Student: The target is a DUF7736 domain-containing protein from Alphaproteobacteria, possibly just one domain of it: MDRLTTEQAAIIGAFTGIACGPFSDIHKLAEQRLGRPIWTHEFAIEGVIVQLREAVREDFLAICATPAPEGDGA

The starting binder is an antibody Fv: VH: EVKLEESGGGLVQPGGSMKLSCVASGFTSSSYLMNWVRQSPEKGLEWVAEILRFFQVLVTYYAESVKGRFTISSDKSKRSVYLQMNNLRAEDTGIYFCSLVVDVDWYWGQGTLVTVSS VL: QAVVTQESALTTSPGETVTLTCRSSTGAVREGNGANWVQEKPDHLFTGLIGGTSNRLPGVPARFSGSLIGDKAALTITGAQTDDEAIYFCALYYEDYWVFGGGTKLTVL

The two are predicted to dock like this:
Amino acid sequence: MDRLTTEQAAIIGAFTGIACGPFSDIHKLAEQRLGRPIWTHEFAIEGVIVQLREAVREDFLAICATPAPEGDGA
Amino acid sequence: EVKLEESGGGLVQPGGSMKLSCVASGFTSSSYLMNWVRQSPEKGLEWVAEILRFFQVLVTYYAESVKGRFTISSDKSKRSVYLQMNNLRAEDTGIYFCSLVVDVDWYWGQGTLVTVSS
Amino acid sequence: QAVVTQESALTTSPGETVTLTCRSSTGAVREGNGANWVQEKPDHLFTGLIGGTSNRLPGVPARFSGSLIGDKAALTITGAQTDDEAIYFCALYYEDYWVFGGGTKLTVL
Repeated sequence: MDRLTTEQAAIIGAFTGIACGPFSDIHKLAEQRLGRPIWTHEFAIEGVIVQLREAVREDFLAICATPAPEGDGA
Repeated sequence: EVKLEESGGGLVQPGGSMKLSCVASGFTSSSYLMNWVRQSPEKGLEWVAEILRFFQVLVTYYAESVKGRFTISSDKSKRSVYLQMNNLRAEDTGIYFCSLVVDVDWYWGQGTLVTVSS
Repeated sequence: QAVVTQESALTTSPGETVTLTCRSSTGAVREGNGANWVQEKPDHLFTGLIGGTSNRLPGVPARFSGSLIGDKAALTITGAQTDDEAIYFCALYYEDYWVFGGGTKLTVL
């Protein structure tokens, strides 16, 4: 079984709050996507949490199971 | 209404250990900070340790004066935070307050006295 | 580590406006420092007043306000009351730790 990449784990953590890797990876991702230093207490601030979720939403949605191919051959 | 209740303080000899507890209720946020802050006559208010809960993710930080001796931990099901204090010194004497930060609002408990004396 | 500095004592009278300040050794206080103001009354009773520079906590009287003035965080009490006699601490956040000021003893005569 393939494990999540570090980046995928951080995206899941940032969007859902489910711990798939260390907080430091989520923190680094947040700074990259929000384009500024983010201090630890800001992760408890609702406006910042909303901004972070929006910043990673498309990345999170791209972590999808590949749809089953339409049947085919018959 | 937010409520914080500390317990576990008392008298301990230098080199000893003690565990403080804090129970928090009256809030619904899944992301918040819990801190231990102590007050002494010599140093006033001093931040000691912090645990950030970001939903299911936890991270801890410590003041340099307690790093390696104190451990902050939490019990998610009980909305509790603990401070394990080892190798206690006279300068650790003080009133220890549990505090909760939700968004930008800082709530305080009533404190528990820790006395480190021979 | 940063040092946070407050006036040691201030005296005011009922009905007057008084401003307490909170200075950082690292430079100008900014919104990111999350300036927090807390009131201590006798028997170590701490009550949060202001968080995030200017946000009053629930139940805090409107006469308390927070702001940035120049390079400092400020707590302003507009129309001080005798019951406001207390020690007021500010706290500033720096990346991953909090620093408290030494507190301002406010006397209301």

With its heavy chain (HC) and light chain (LC) each numbered sequentially, how does it sit?

Tutor: The structures and binding effects here, however plausible, are computed rather than measured. Binder residues carry HC or LC, and all others belong to the target.

HC CDR2 covers a largely hydrophobic patch that includes Ile18, Ala19, Phe23, Phe43 and Ile49. HC CDR3 lies along Ala44, Ile45 and Glu46, while LC CDR1 and CDR3 meet Trp39, Thr40 and His41.

Student: HC Val59 rests against Phe23. What does HC V59F do?

Tutor: The mutant ranks worse than the starting design, which remains the template, our best so far. The new ring still touches Phe23, but LC Gly32 loses its backbone hydrogen bond to His41. The extra bulk may shift the binder without reaching new partners.

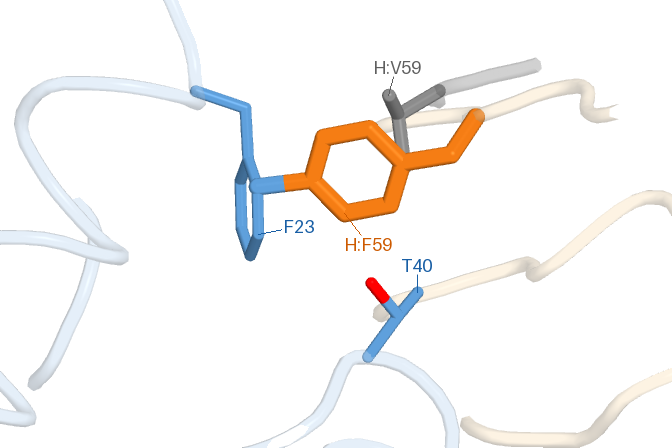
HC V59F beside Phe23 and Thr40, with the old side chain gray, the new one orange and target residues blue. Only one of the repeated predictions is pictured each time, with dashes for its possible hydrogen bonds; some don't hold up in repeat predictions, and the text doesn't count them.

Student: HC Leu52 touches Phe23, Thr40 and Phe43. How about HC L52I?

Tutor: Predicted binding is weaker. Isoleucine keeps only Thr40, HC Ser31 loses its hydrogen bond to Phe43, and HC Gln56 leaves Ile18. Branching nearer the backbone probably keeps the side chain from reaching the aromatic rings.

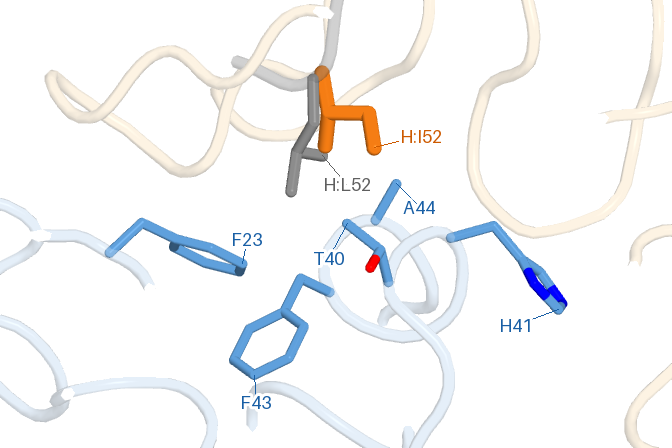
HC L52I with Phe23, Thr40 and Phe43.

Student: LC Tyr93 lies against Trp39, Thr40 and His41, and hydrogen-bonds to the His41 backbone. What happens with LC Y93L?

Tutor: It ranks lower. Leucine still meets Trp39 and His41 but gives up Thr40 and the hydrogen bond, and LC Gly32 also loses its bond to His41. The site seems to suit tyrosine's reach and hydroxyl.

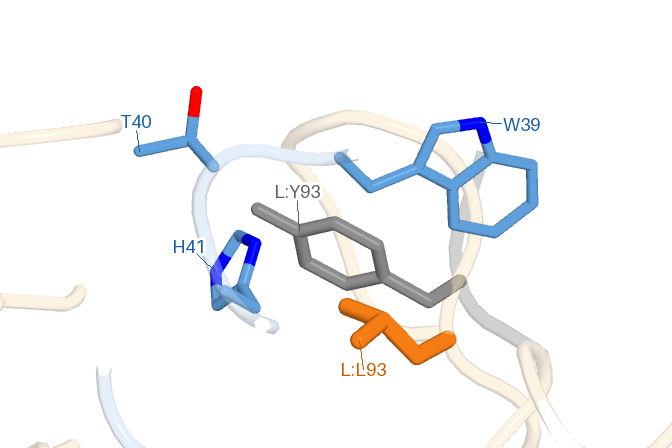
LC Y93L with Trp39, Thr40 and His41.

Student: HC Asp103 hydrogen-bonds to the backbones of Ala44 and Glu46, and LC Glu95 pairs backbone to backbone with Thr40. What if HC D103N and LC E95R come together?

Tutor: The pair is expected to enhance affinity, and both changes enter the template. HC Asn103 keeps the existing bonds. LC Arg95 keeps the backbone pairing, adds a bond from its backbone to Thr40, and leans on Trp39. Removing negative charge may also help on a surface bearing Glu42 and Glu46, though neither change can be credited alone.

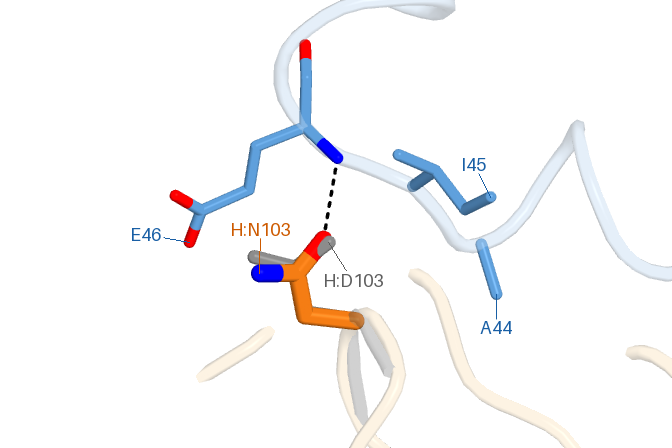
HC D103N with Ala44, Ile45 and Glu46.

Student: HC Phe55 covers Gly17 and Ile49, and HC Val59 meets Phe23. How do HC F55Q and HC V59L fare together?

Tutor: They rank far worse than the template. HC Gln55 keeps Gly17 but loses Ile49. HC Leu59 still touches Phe23, yet HC Leu52 and HC Val57 come away from it, and HC Ser31 loses its bond to Phe43. The hydrophobic cluster appears to loosen, through either change or both.

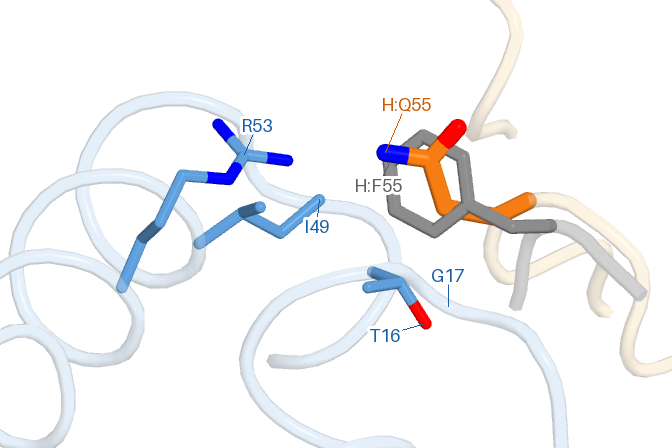
HC F55Q with Gly17, Ile49 and Arg53.

Student: LC Gly32 bonds to His41 through its backbone. What about LC G32P?

Tutor: This mutant ranks higher and becomes the template. Proline preserves that bond and adds contact with Trp39. Elsewhere, HC Gln56 gains a hydrogen bond to the Ala19 backbone, while HC Tyr61 loses its bond to Thr40. Proline likely offers the tryptophan a nonpolar surface and may steady the loop.

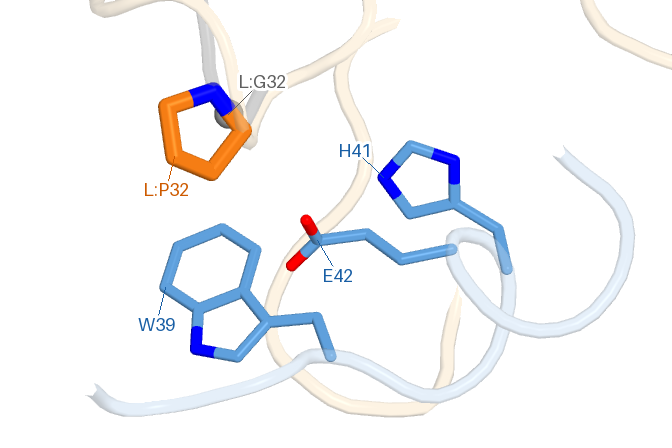
LC G32P with Trp39, His41 and Glu42.

Student: LC Tyr93 still engages Trp39, Thr40 and His41. What does LC Y93L do in this template?

Tutor: Predicted binding is far weaker. Again the Thr40 contact and the bond to His41 disappear. LC Pro32 and HC Gln56 lose their bonds to His41 and Ala19, respectively, and HC Leu52 leaves Thr40. The tyrosine may help position both chains.

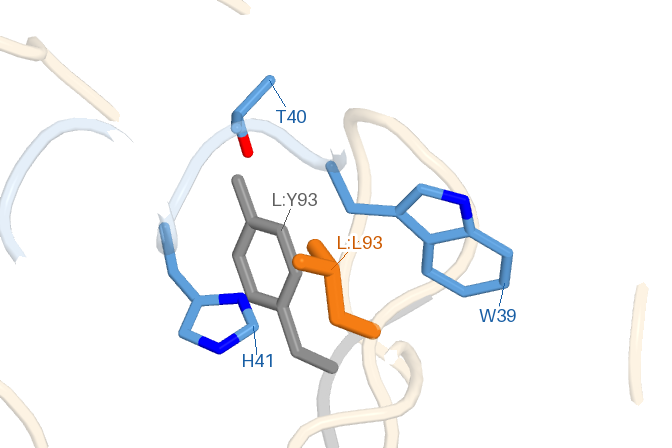
LC Y93L beside Trp39, Thr40 and His41.

Student: HC Ser31 hydrogen-bonds to the Phe43 backbone. And HC S31D?

Tutor: That mutant is much less likely to bind, by the model. Aspartate touches Ile49 but drops the bond. HC Phe54 gains contacts, while HC Gln56 and HC Val57 lose some. A likely cause is that charged aspartate, unlike serine, cannot donate a hydrogen bond to a backbone carbonyl.

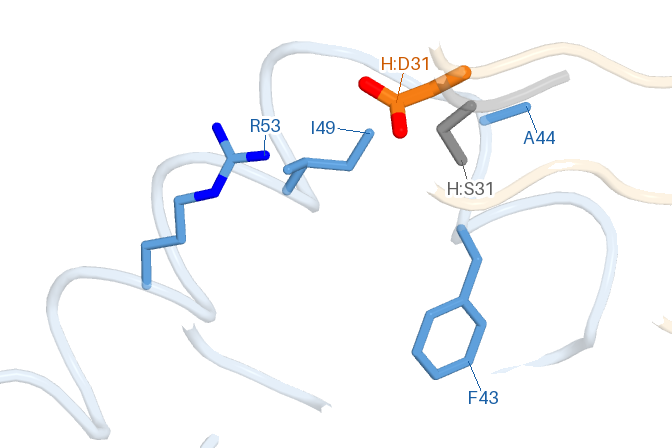
HC S31D with Phe43, Ala44 and Ile49.

Student: HC Val59 sits on Phe23, and LC Asn33 on Trp39. What comes of HC V59M with LC N33S?

Tutor: Together they rank far lower. HC Met59 keeps Phe23, but LC Ser33 only grazes Trp39 and His41. Despite gains elsewhere, HC Val57 leaves Ile26 and HC Gln56 loses its bond to Ala19. Crowding by methionine or serine's shorter reach could be responsible.

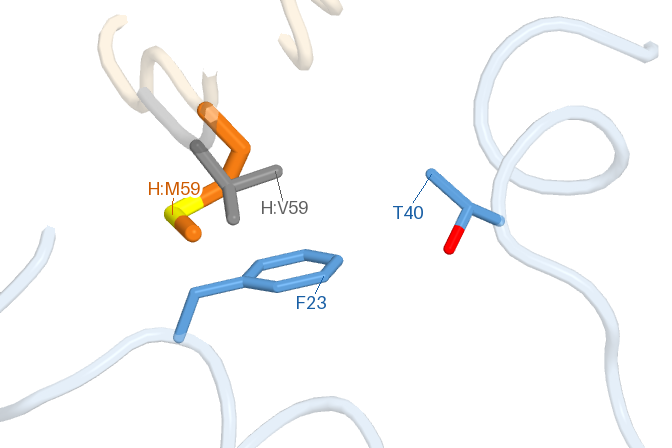
HC V59M with Phe23 and Thr40.

Student: HC Tyr32 just brushes Ala44, and HC Val104 contacts Ile45. What about HC Y32E plus HC V104I?

Tutor: They are expected to reduce affinity sharply. HC Glu32 remains peripheral, HC Ile104 has no lasting target contact, and the bonds from HC Ser31 to Phe43 and HC Gln56 to Ala19 vanish. Either the new charge or the added bulk might displace the loops.

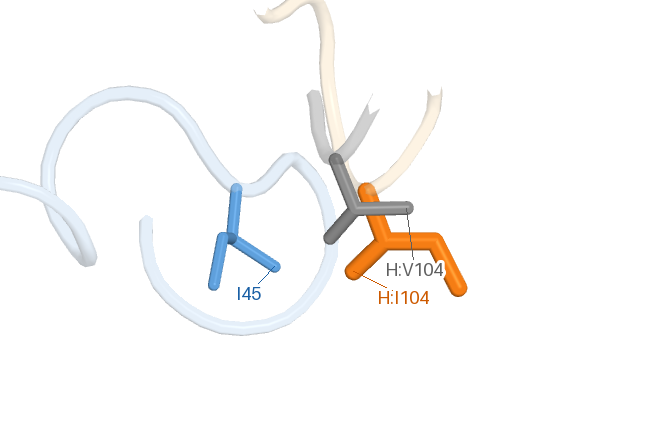
HC V104I beside Ile45.

Student: HC Gln56 touches Ile18 and bonds to the Gly17 and Ala19 backbones, while HC Val57 meets Ala19, Phe23 and Ile26. What do HC Q56E and HC V57I do?

Tutor: The ranking is essentially unchanged, so the template stays. HC Glu56 loses the Ala19 bond, and HC Ile57 trades Ile26 for Gly17 and Ile18. Gains and losses may cancel.

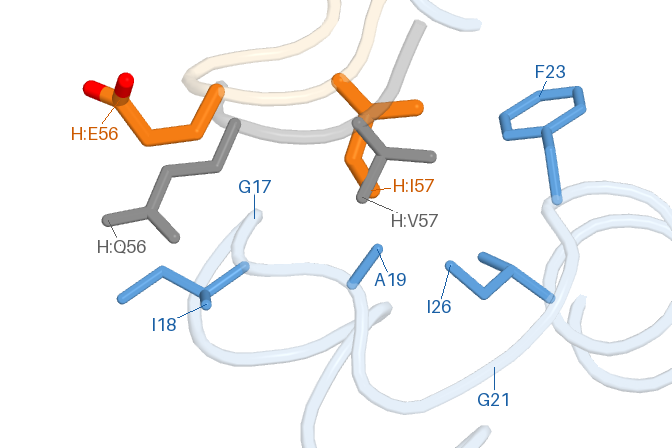
HC Q56E and HC V57I with Gly17, Ile18, Ala19, Phe23 and Ile26.

Student: HC Leu33 rests on His41. How does HC L33V compare?

Tutor: It ranks worse. Valine loses His41 and only skims Ala44, and the bonds from LC Pro32 to His41 and HC Gln56 to Ala19 go too. Valine is probably too short to support the histidine.

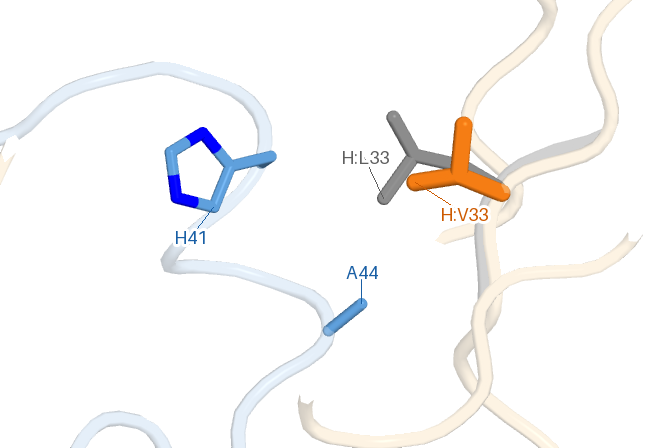
HC L33V with His41 and Ala44.

Student: LC Arg30 has no persistent contact with the target. What about LC R30T?

Tutor: Predicted binding is about the same, and the template keeps arginine. Threonine makes no lasting contact either, which fits a position outside the interface.

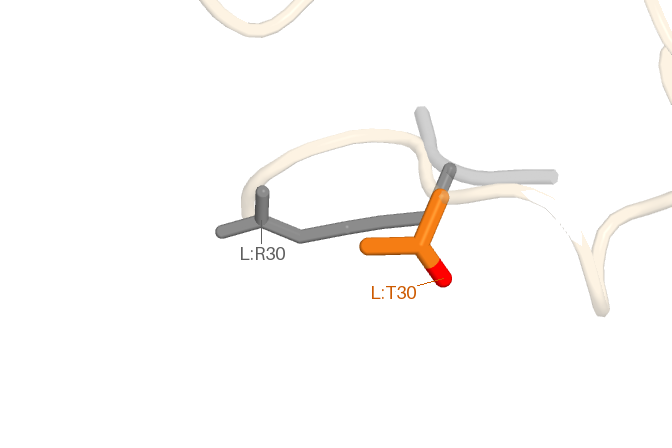
LC R30T, with no target residue near enough to draw.

Student: Back at HC Leu33, against His41, what does HC L33E do?

Tutor: It is expected to reduce affinity. Glutamate hardly reaches His41 or Ala44, HC Leu52 shifts from Phe23 to His41, and HC Gln56 loses its Ala19 bond. Taken with valine, this suggests that leucine's length and nonpolar character both matter.

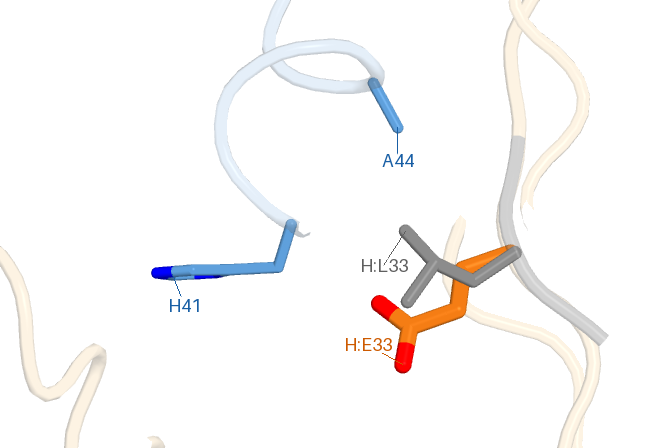
HC L33E with His41 and Ala44.

Student: HC Val57 contacts Ala19, Phe23 and Ile26. What happens with HC V57W?

Tutor: The mutant ranks better and becomes the template. Tryptophan keeps those partners, adds Gly13, Gly17 and Ile18, and hydrogen-bonds to the Gly21 backbone. HC Phe54 also gains Phe23 and Ile49, although LC Asn33 leaves Trp39. The target's small glycines and alanine probably leave room for a broad ring, whose NH can donate a bond.

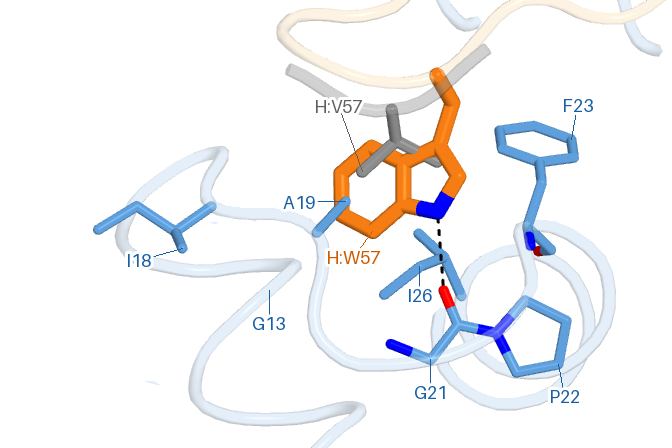
HC V57W with Gly13, Ile18, Ala19, Gly21, Phe23 and Ile26.

Student: HC Phe54 now touches Phe23, Phe43 and Ile49, and LC Arg95 meets Trp39 and bonds to Thr40. What about HC F54T with LC R95Q?

Tutor: Predicted binding is much weaker. HC Thr54 gains a bond to the Phe43 backbone but loses Ile49, while HC Ser31 loses its own bond to Phe43 and HC Leu52 leaves Phe23. LC Gln95 holds Thr40 but loses Trp39. New polar contacts apparently fail to replace the lost packing, though each change's share is unknown.

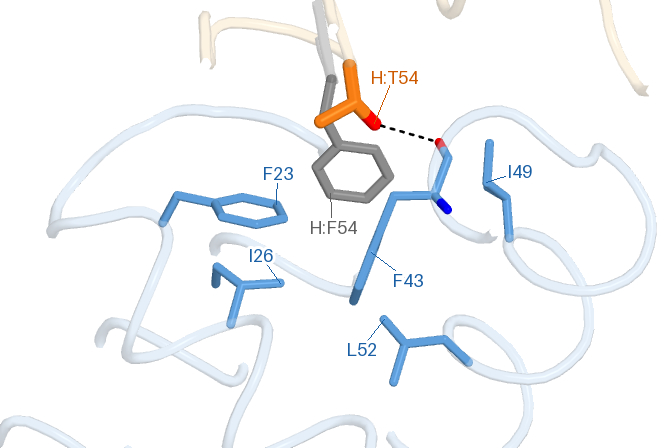
HC F54T with Phe23, Phe43 and Ile49.

Student: Which design ranks best overall?

Tutor: The one carrying HC V57W, HC D103N, LC G32P and LC E95R. It ranks far better than the start, with a confidently predicted interface: VH: EVKLEESGGGLVQPGGSMKLSCVASGFTSSSYLMNWVRQSPEKGLEWVAEILRFFQWLVTYYAESVKGRFTISSDKSKRSVYLQMNNLRAEDTGIYFCSLVVNVDWYWGQGTLVTVSS VL: QAVVTQESALTTSPGETVTLTCRSSTGAVREPNGANWVQEKPDHLFTGLIGGTSNRLPGVPARFSGSLIGDKAALTITGAQTDDEAIYFCALYYRDYWVFGGGTKLTVL

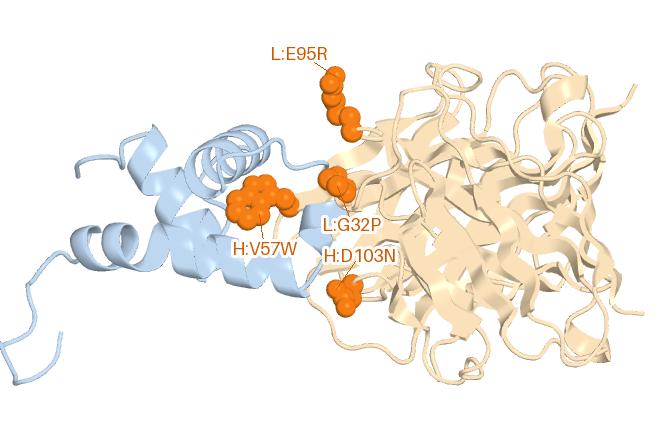
The final complex, with the target pale blue, the binder pale orange and the changed side chains as orange spheres.

Student: So what does this target want from a binder?

Tutor: The predictions favor broad hydrophobic cover around Phe23, Phe43 and Ile49, supplied by HC Leu52, HC Phe54, HC Phe55 and HC Trp57, with compact HC Val59 alongside. Around Trp39 to His41, they favor aromatic, hydrogen-bonding LC Tyr93 and nonpolar LC Pro32 and HC Leu33. The Phe43 backbone suits a small donor, HC Ser31. Neutral HC Asn103 and long, basic LC Arg95 are favored as a pair.

They argue against acids at HC 31 and HC 33, beta-branched replacements at HC 33 and HC 52, and leucine at LC 93. Extra bulk at HC 59 and loss of the rings at HC 54 or HC 55 also look unfavorable, though much of that evidence comes from paired changes.